Designing a minibinder for a fructose-specific PTS IIA component

The target is the PTS system D-fructose-specific IIA component (F1P-forming), Frc family, from Lachnospiraceae.

Target sequence: MQNIEALMTKDLILFDLKCLDREDCIRQMAGALLENGRITALEPYVESVMERERLGVTGIGMQVAIPHGKSSAVRTPSLVFARCDAGVDFRAMDGSLANLIFLIAVPSEAGDLHLRMLSQLARSLMHDGFRDKLLHAGTEEEVLDLLKGEG

Starting binder sequence: QEEEKKELEFQLEQAIIFIIYYKNMGKNPEKKKRFKKEFKKAIRQIAERFSDISEEYKEFIEELYDLL

Predicted complex (target, then binder):
Amino acid sequence: MQNIEALMTKDLILFDLKCLDREDCIRQMAGALLENGRITALEPYVESVMERERLGVTGIGMQVAIPHGKSSAVRTPSLVFARCDAGVDFRAMDGSLANLIFLIAVPSEAGDLHLRMLSQLARSLMHDGFRDKLLHAGTEEEVLDLLKGEG
Amino acid sequence: QEEEKKELEFQLEQAIIFIIYYKNMGKNPEKKKRFKKEFKKAIRQIAERFSDISEEYKEFIEELYDLL
Repeated sequence: MQNIEALMTKDLILFDLKCLDREDCIRQMAGALLENGRITALEPYVESVMERERLGVTGIGMQVAIPHGKSSAVRTPSLVFARCDAGVDFRAMDGSLANLIFLIAVPSEAGDLHLRMLSQLARSLMHDGFRDKLLHAGTEEEVLDLLKGEG
Repeated sequence: QEEEKKELEFQLEQAIIFIIYYKNMGKNPEKKKRFKKEFKKAIRQIAERFSDISEEYKEFIEELYDLL
């Protein structure tokens, strides 16, 4: 993934996330963005992601979801990774719950950046071996190294 | 034009998600070949439908073909 160091720090990697539902999942992941200065306000950003969720599914199947939002509250383009052992229902067509969740945050004025980020993640996430490595990663640095390797 | 841009972006996002799903749903070569052909048509129709603004996304639309 191009320029992963600018998009994701270790503080944006959340192992052992426990969520009530997909909105709670998104809110907790967005909380990491807020705590780390990547967004200026939680609620406008979460609402932008939930608006997109209402238009169509962001669960891609195979235990993966990629919720995303464009918002003027986003200061810096960012990627959050969360792993949730229990799984979160992102309405995937294959019926799987999402255990691997990537949240994409881009500023409103970022053009097609979210599409490029989504496409780059998709190229890696379509491979069983890559998803399996993420499911079993033990450290944040392991996750960052995996994402770099496909950049 | 802003609403058209949002709609185009939504269609392209859905296209990515569907490509990933398709490539992992089965191993039938004839179904995959037919899907690839039908999907290329669908992407072309999206680009034509939004021809006024689709030039801005031209490189990205071409990248979708590479995902297939």

All structures and binding effects here are model predictions, so experiments might show something different.

Q: What is the predicted binding outcome of making E13L and N24P in the starting binder, the first baseline?

A: A large reduction, so neither edit is kept. The binder's Glu13, in helix 1, forms a salt bridge with the target's Arg52, hydrogen-bonds to its His68 and His114, and lies against its Leu115 and Leu118. Binder Asn24 touches target Met62 and hydrogen-bonds to the Met126 backbone. The edited binder cannot be placed reliably. Leucine can make none of glutamate's polar bonds, a plausible cause, though this round cannot separate the edits.

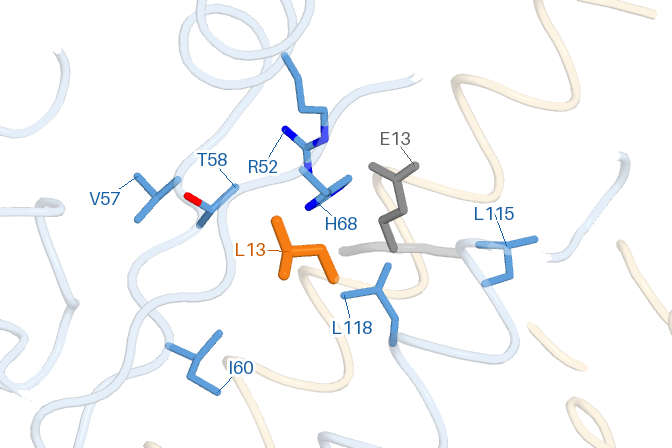
E13L, with the old side chain in gray, the new one in orange and target residues, including Arg52, His68 and Leu115, in blue. In every panel, a dashed line is a polar contact in that particular model; the description keeps to bonds found in a majority of the models.

Q: Suppose K31A is introduced. What happens to predicted binding?

A: It stays put, and so does the baseline. Neither lysine nor alanine at this helix 2 position makes lasting contact with the target.

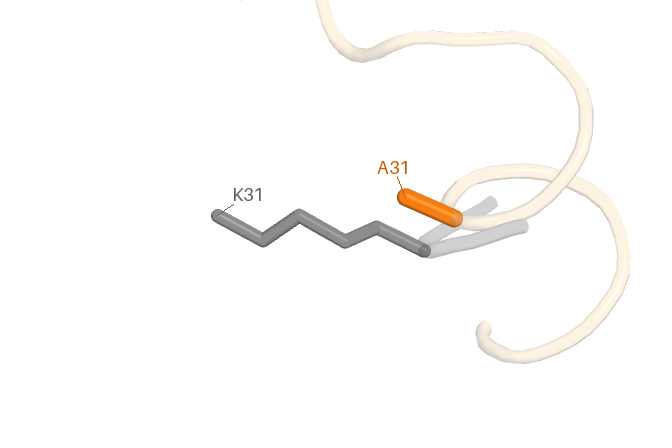
K31A, with no target residue near enough to be drawn.

Q: What does L67A do to the binder's predicted affinity?

A: Nothing meaningful, and the baseline keeps leucine. Leu67, at the binder's tail, rests against the target's Arg123. Alanine gives up that contact, which suggests it contributes little.

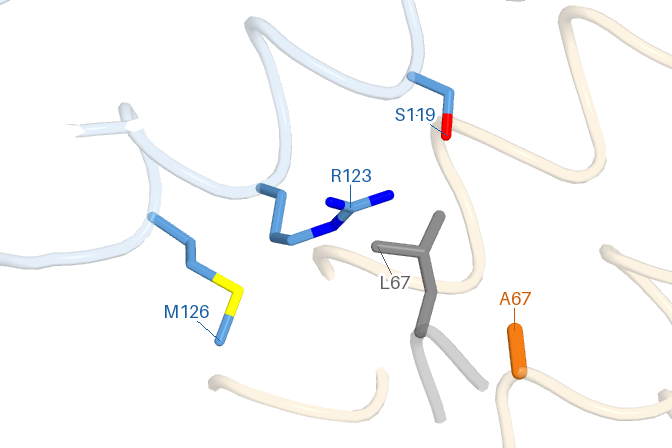
L67A beside target Ser119, Arg123 and Met126.

Q: Do E13R, F60L and L67R together compromise predicted binding relative to the baseline?

A: Yes, severely, and all are dropped. The binder's Phe60, in helix 3, normally lies against target Leu115 and Ser119, but no dependable complex emerges to show the new contacts. The charge reversal at position 13 is a likely culprit, since it would set arginine against the target's Arg52, though it is not tested alone.

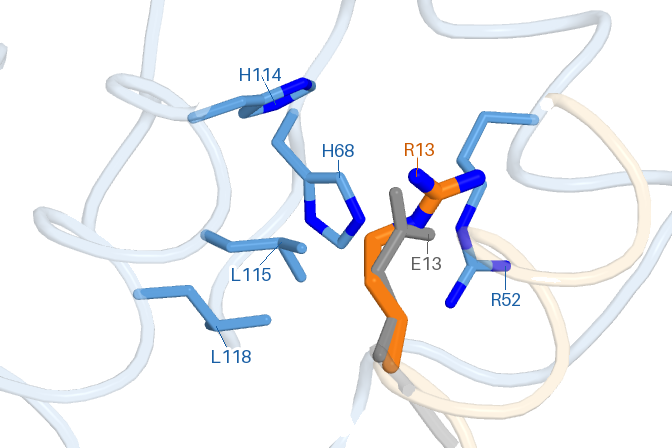
E13R with target Arg52, His68 and His114.

Q: Does pairing E9A with Y21F strengthen predicted binding?

A: No, it gets weaker, and the baseline stands. Binder Glu9, in helix 1, forms a salt bridge with target Lys70 and leans on His114 and Leu115. Alanine loses the bridge and only grazes the other two. At binder position 21, phenylalanine keeps tyrosine's contact with target Met93 and adds Asp94. The lost charge pair may explain the decline, but either edit could contribute.

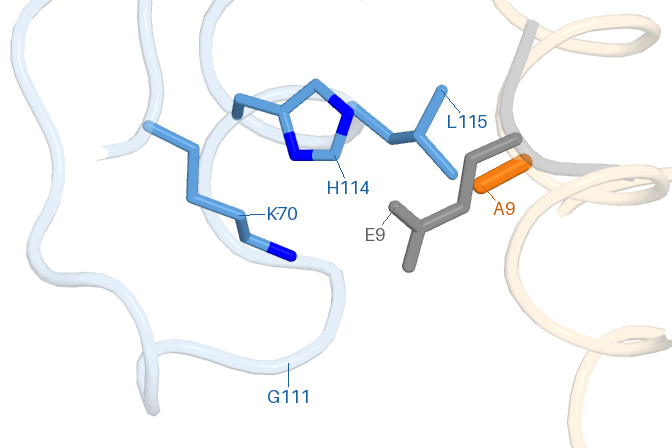
E9A near target Lys70, His114 and Leu115.

Q: What consequence do Q14E, Y21R and N24P have for predicted binding?

A: It becomes stronger, and this design is the new baseline. In helix 1, Glu14 turns glutamine's hydrogen bond with target Arg52 into a salt bridge. Binder Arg21 leaves target Met93 to lie against Ile60 and hydrogen-bond to the Val57 backbone. Binder Pro24 gives up asparagine's contacts and just brushes target Met126.

The new polar bonds plausibly drive the gain, though no single edit can be credited. Proline is evidently tolerated here, which points to E13L as the trouble in the first round.

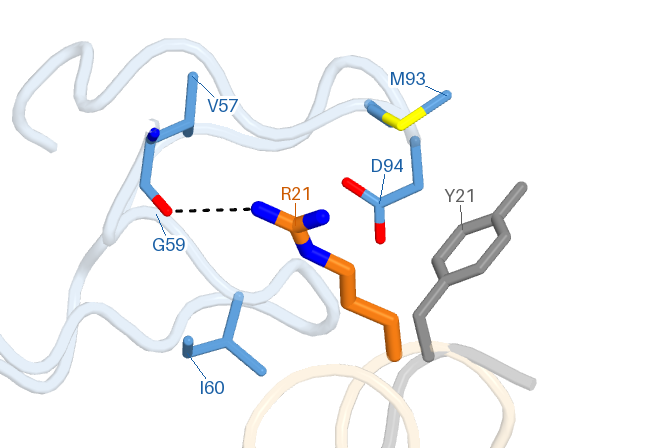
Y21R with target Val57, Gly59, Ile60 and Met93.

Q: What is the predicted binding outcome of K23Y?

A: An improvement, and it is carried forward. In the baseline, Lys23, near the end of helix 1, touches target Met62. Tyrosine settles against Met126 instead, while binder Ile20 gains contact with target Leu125 and binder Met25 with target His127. An aromatic ring probably suits this nonpolar patch better than a charged chain.

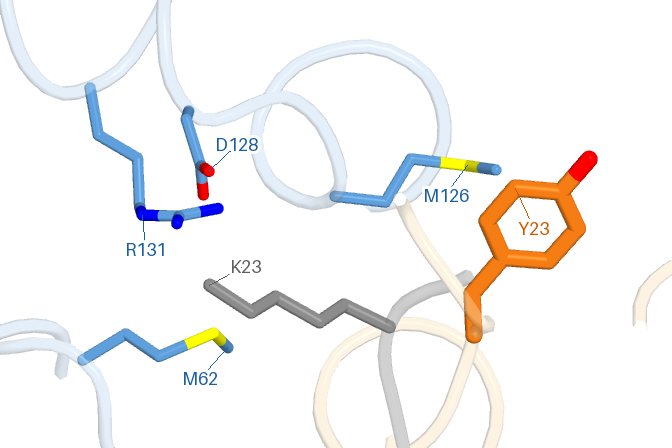
K23Y among target Met62, Met126, Asp128 and Arg131.

Q: Suppose F60L is introduced alone. What happens to predicted binding?

A: It holds level, so Phe60 stays. The binder's phenylalanine now covers target Leu115, Arg116 and Ser119. Leucine keeps the first two and trades Ser119 for Asp112, suggesting that the ring is not essential.

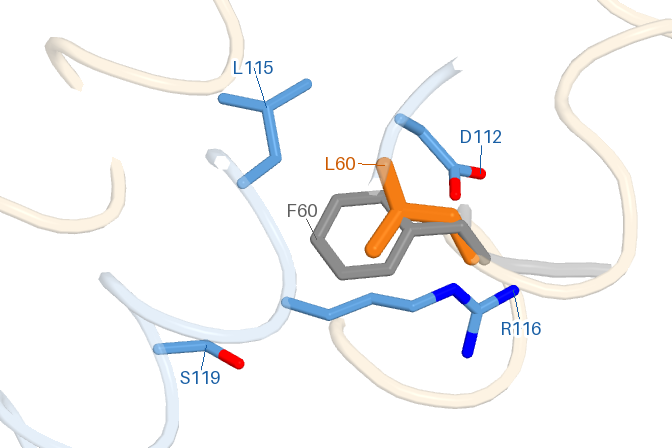
F60L against target Asp112, Leu115, Arg116 and Ser119.

Q: What do F10N, I17W and E63Y do to predicted affinity?

A: They lower it and are discarded. Binder Asn10 loses phenylalanine's contacts with target Arg52 and Leu55. In helix 3, Tyr63 loses glutamate's salt bridge with target Arg116 and only skims Ser119, Gln120 and Arg123. Binder Trp17 reaches beyond isoleucine's partner, target Ile60, to Thr58, Ile66, His68 and Leu118, while binder Glu13 loses its hold on target His114. The bulky ring may disturb that network, but any of these changes could be responsible.

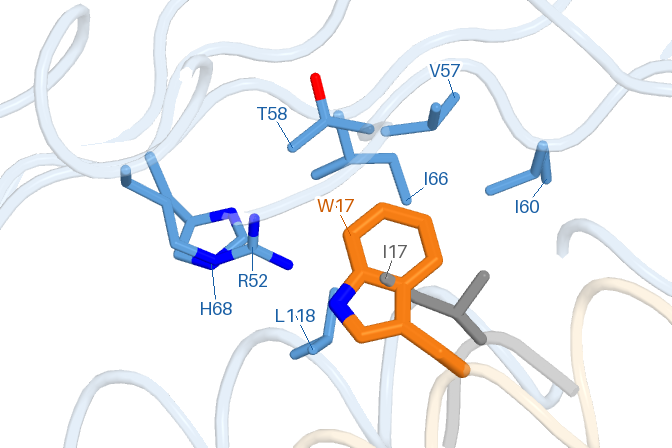
I17W with target Thr58, Ile60, Ile66, His68 and Leu118.

Q: Do E13H and R21F compromise predicted binding?

A: Yes, greatly, and the baseline is unchanged. The binder's position on the target becomes uncertain. Histidine lacks the negative charge that pairs with target Arg52, and phenylalanine cannot supply arginine's hydrogen bonds, which in this baseline reach the backbone of target Val57 and Gly59. Both losses may matter.

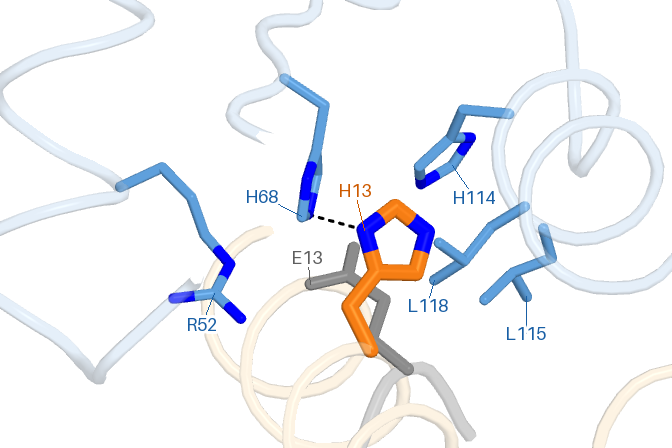
E13H beside target Arg52, His68 and His114.

Q: Does E13P strengthen predicted binding?

A: No, it gets far weaker, with no trustworthy docking, and the edit is dropped. Here a change at position 13 is enough by itself. Proline removes the bonds to target Arg52, His68 and His114, and may also distort helix 1, so the damage need not come from lost charge alone.

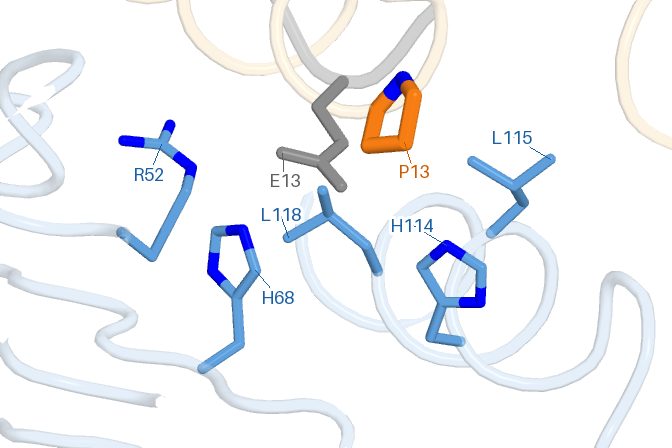
E13P with target Arg52, His68, His114 and Leu118.

Q: What consequence do R21D and E56A have for predicted binding?

A: It becomes much weaker, and neither is kept. Binder Asp21 still touches target Ile60 but loses the backbone bonds to Val57 and Gly59. Aspartate is short and cannot donate hydrogen bonds to backbone carbonyls as arginine can. Binder position 56, in helix 3, stays off the target, so R21D is the likelier cause.

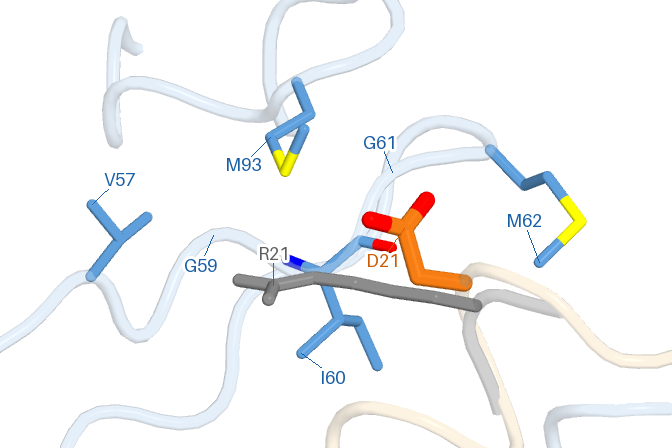
R21D near target Val57, Gly59 and Ile60.

Q: What is the predicted binding outcome of I16L with Y57L?

A: A large reduction, so the baseline stands. In helix 1, Leu16 meets target Leu118 and Ser119 just as isoleucine does. In helix 3, Leu57 scarcely reaches target Asp112 and Leu115, which tyrosine covers. Binder residues 20, 21, 24 and 25 also change contacts. Lost coverage or a shifted fit may contribute, but the contacts do not fully explain so large a drop.

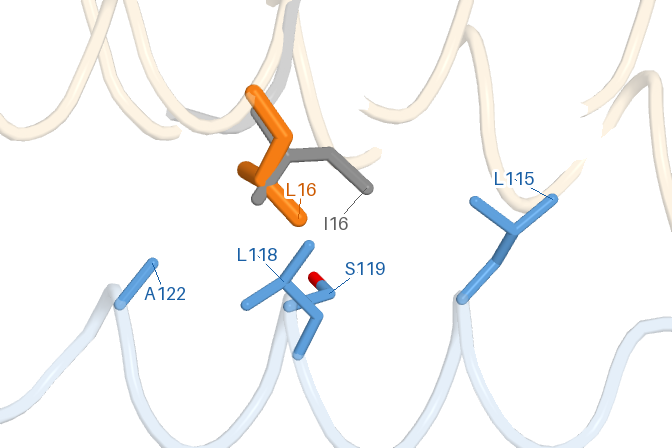
I16L against target Leu115, Leu118, Ser119 and Ala122.

Q: Suppose E9F is introduced. What happens to predicted binding?

A: It decreases, and Glu9 is retained. Phenylalanine keeps contact with target His114 and Leu115 and adds Gly111 and Asp112, but forfeits the Lys70 salt bridge. As with the earlier alanine design, this suggests that the charge pair matters, and extra surface does not seem to replace it.

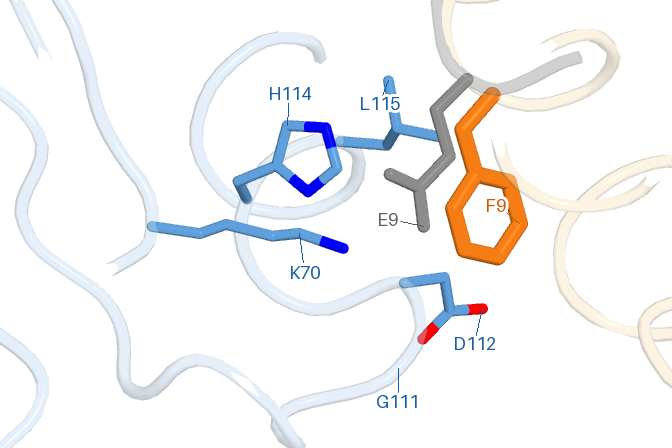
E9F with target Lys70, Gly111, Asp112 and His114.

Q: What does F60H do to predicted affinity?

A: It lowers it, so the edit is dropped. Histidine touches target Asp112, Leu115 and Arg116 and hydrogen-bonds to Ser119. Since leucine is tolerated with similar neighbors, the likely cost is placing a polar ring against the target's Leu115.

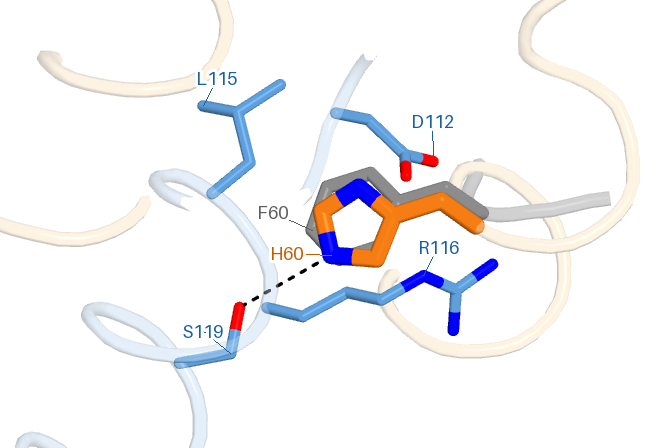
F60H beside target Asp112, Leu115, Arg116 and Ser119.

Q: Does F60I compromise predicted binding?

A: No, it matches the baseline, which keeps phenylalanine. Like leucine, isoleucine contacts target Asp112, Leu115 and Arg116, and binder Glu59 gains a salt bridge with that arginine. Nonpolar character appears to matter more than exact shape at position 60.

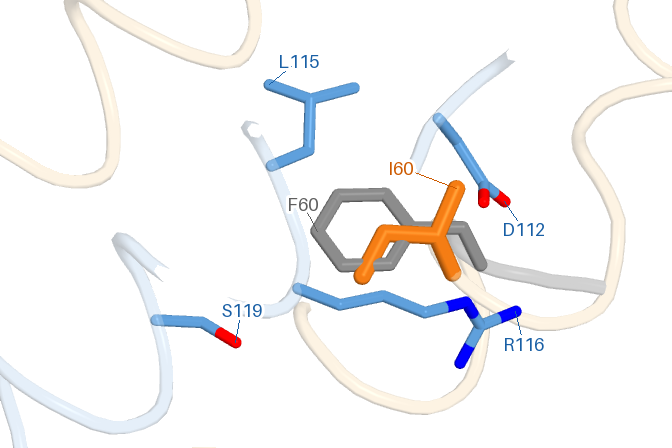
F60I against target Asp112, Leu115, Arg116 and Ser119.

Q: Do I20A and E38F strengthen predicted binding?

A: Yes, and both enter the baseline. In helix 1, Ala20 keeps isoleucine's contacts with target Ile60 and Ala122 but loses Leu125. Binder Pro24 now rests on target Met62 and Met126, and binder Arg21 moves from target Ile60 to Met93. A smaller side chain may let this end of the helix sit closer. Position 38, in helix 2, stays clear of the target, but an indirect effect cannot be excluded.

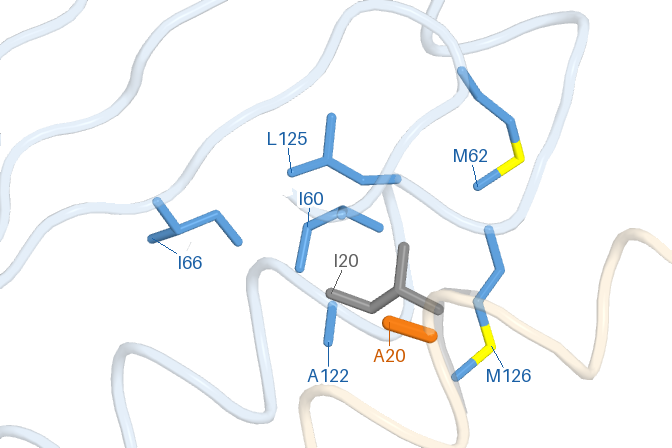
I20A among target Ile60, Ala122, Leu125 and Met126.

Q: What consequence do G26L and E56K have for predicted binding?

A: Essentially none, and neither is adopted. Binder positions 26, in a loop, and 56 have no persistent target contact before or after. Elsewhere, binder Lys5 nears the like-charged target Lys70, and binder Arg21 regains its bond to the target's Val57 backbone. The tolerance at position 56 supports R21D as the cause of the earlier drop.

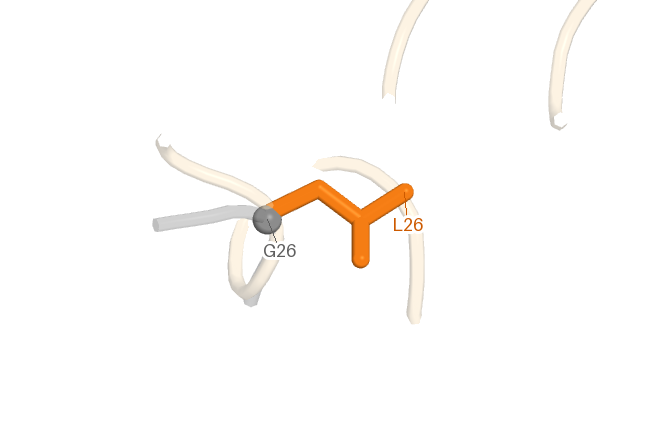
G26L, with no target residue close enough to appear.

Q: What is the predicted binding outcome of F10Q with E13L?

A: A large reduction, and both are dropped. No reliable arrangement of the complex is found. The edits remove the binder's ring from target Arg52 and Leu55 and its carboxylate from target Arg52, His68 and His114. Their shares cannot be separated, but every design lacking Glu13 fares this way.

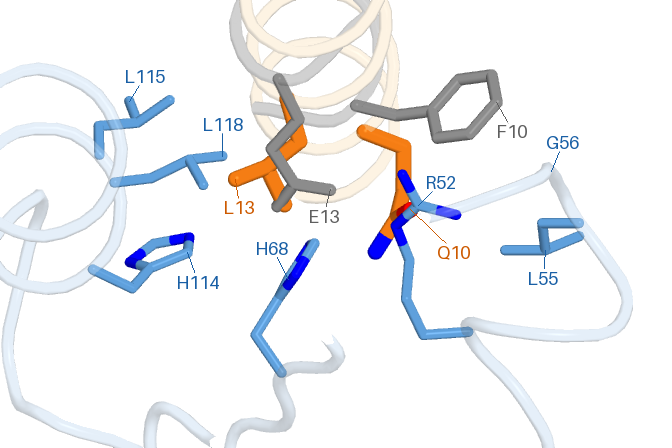
E13L and F10Q with target Arg52, Leu55, His68 and His114.

The best design carries Q14E, I20A, Y21R, K23Y, N24P and E38F. It is predicted to bind far better than the starting binder, with a confidently modelled interface.

Final binder sequence: QEEEKKELEFQLEEAIIFIARYYPMGKNPEKKKRFKKFFKKAIRQIAERFSDISEEYKEFIEELYDLL

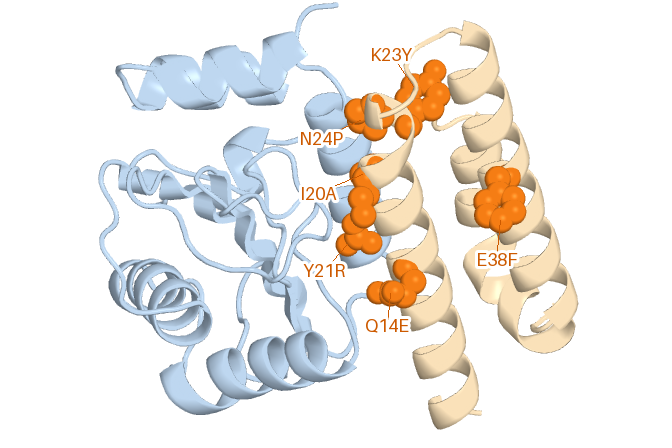
The final complex, with the target in pale blue, the binder in pale orange and side chains that differ from the start as orange spheres.

The predictions favor a binder whose first helix brings acidic side chains to the target's basic residues. Glu13 appears central, engaging target Arg52, His68 and His114. Binder Glu9 pairs with target Lys70, and binder Glu14, introduced alongside other edits, also pairs with Arg52. Farther along, the favored designs have a long hydrogen-bond donor, Arg21, for the target backbone around Gly59 and an aromatic Tyr23 against target Met126. A small residue at binder position 20, facing target Ile60 and Ala122, may also help.

In helix 3, the predictions favor a hydrophobic residue at position 60 over target Leu115, with phenylalanine, leucine and isoleucine about equal. Binder Phe10, Ile16, Ile17, Tyr57 and Glu63 are best retained, though their replacements lose ground only in combinations. Binder positions 26, 31, 56 and 67 tolerate some change. The predictions argue against replacing Glu13, trading Glu9's charge for bulk, putting an acid at position 21 or placing polar histidine at position 60.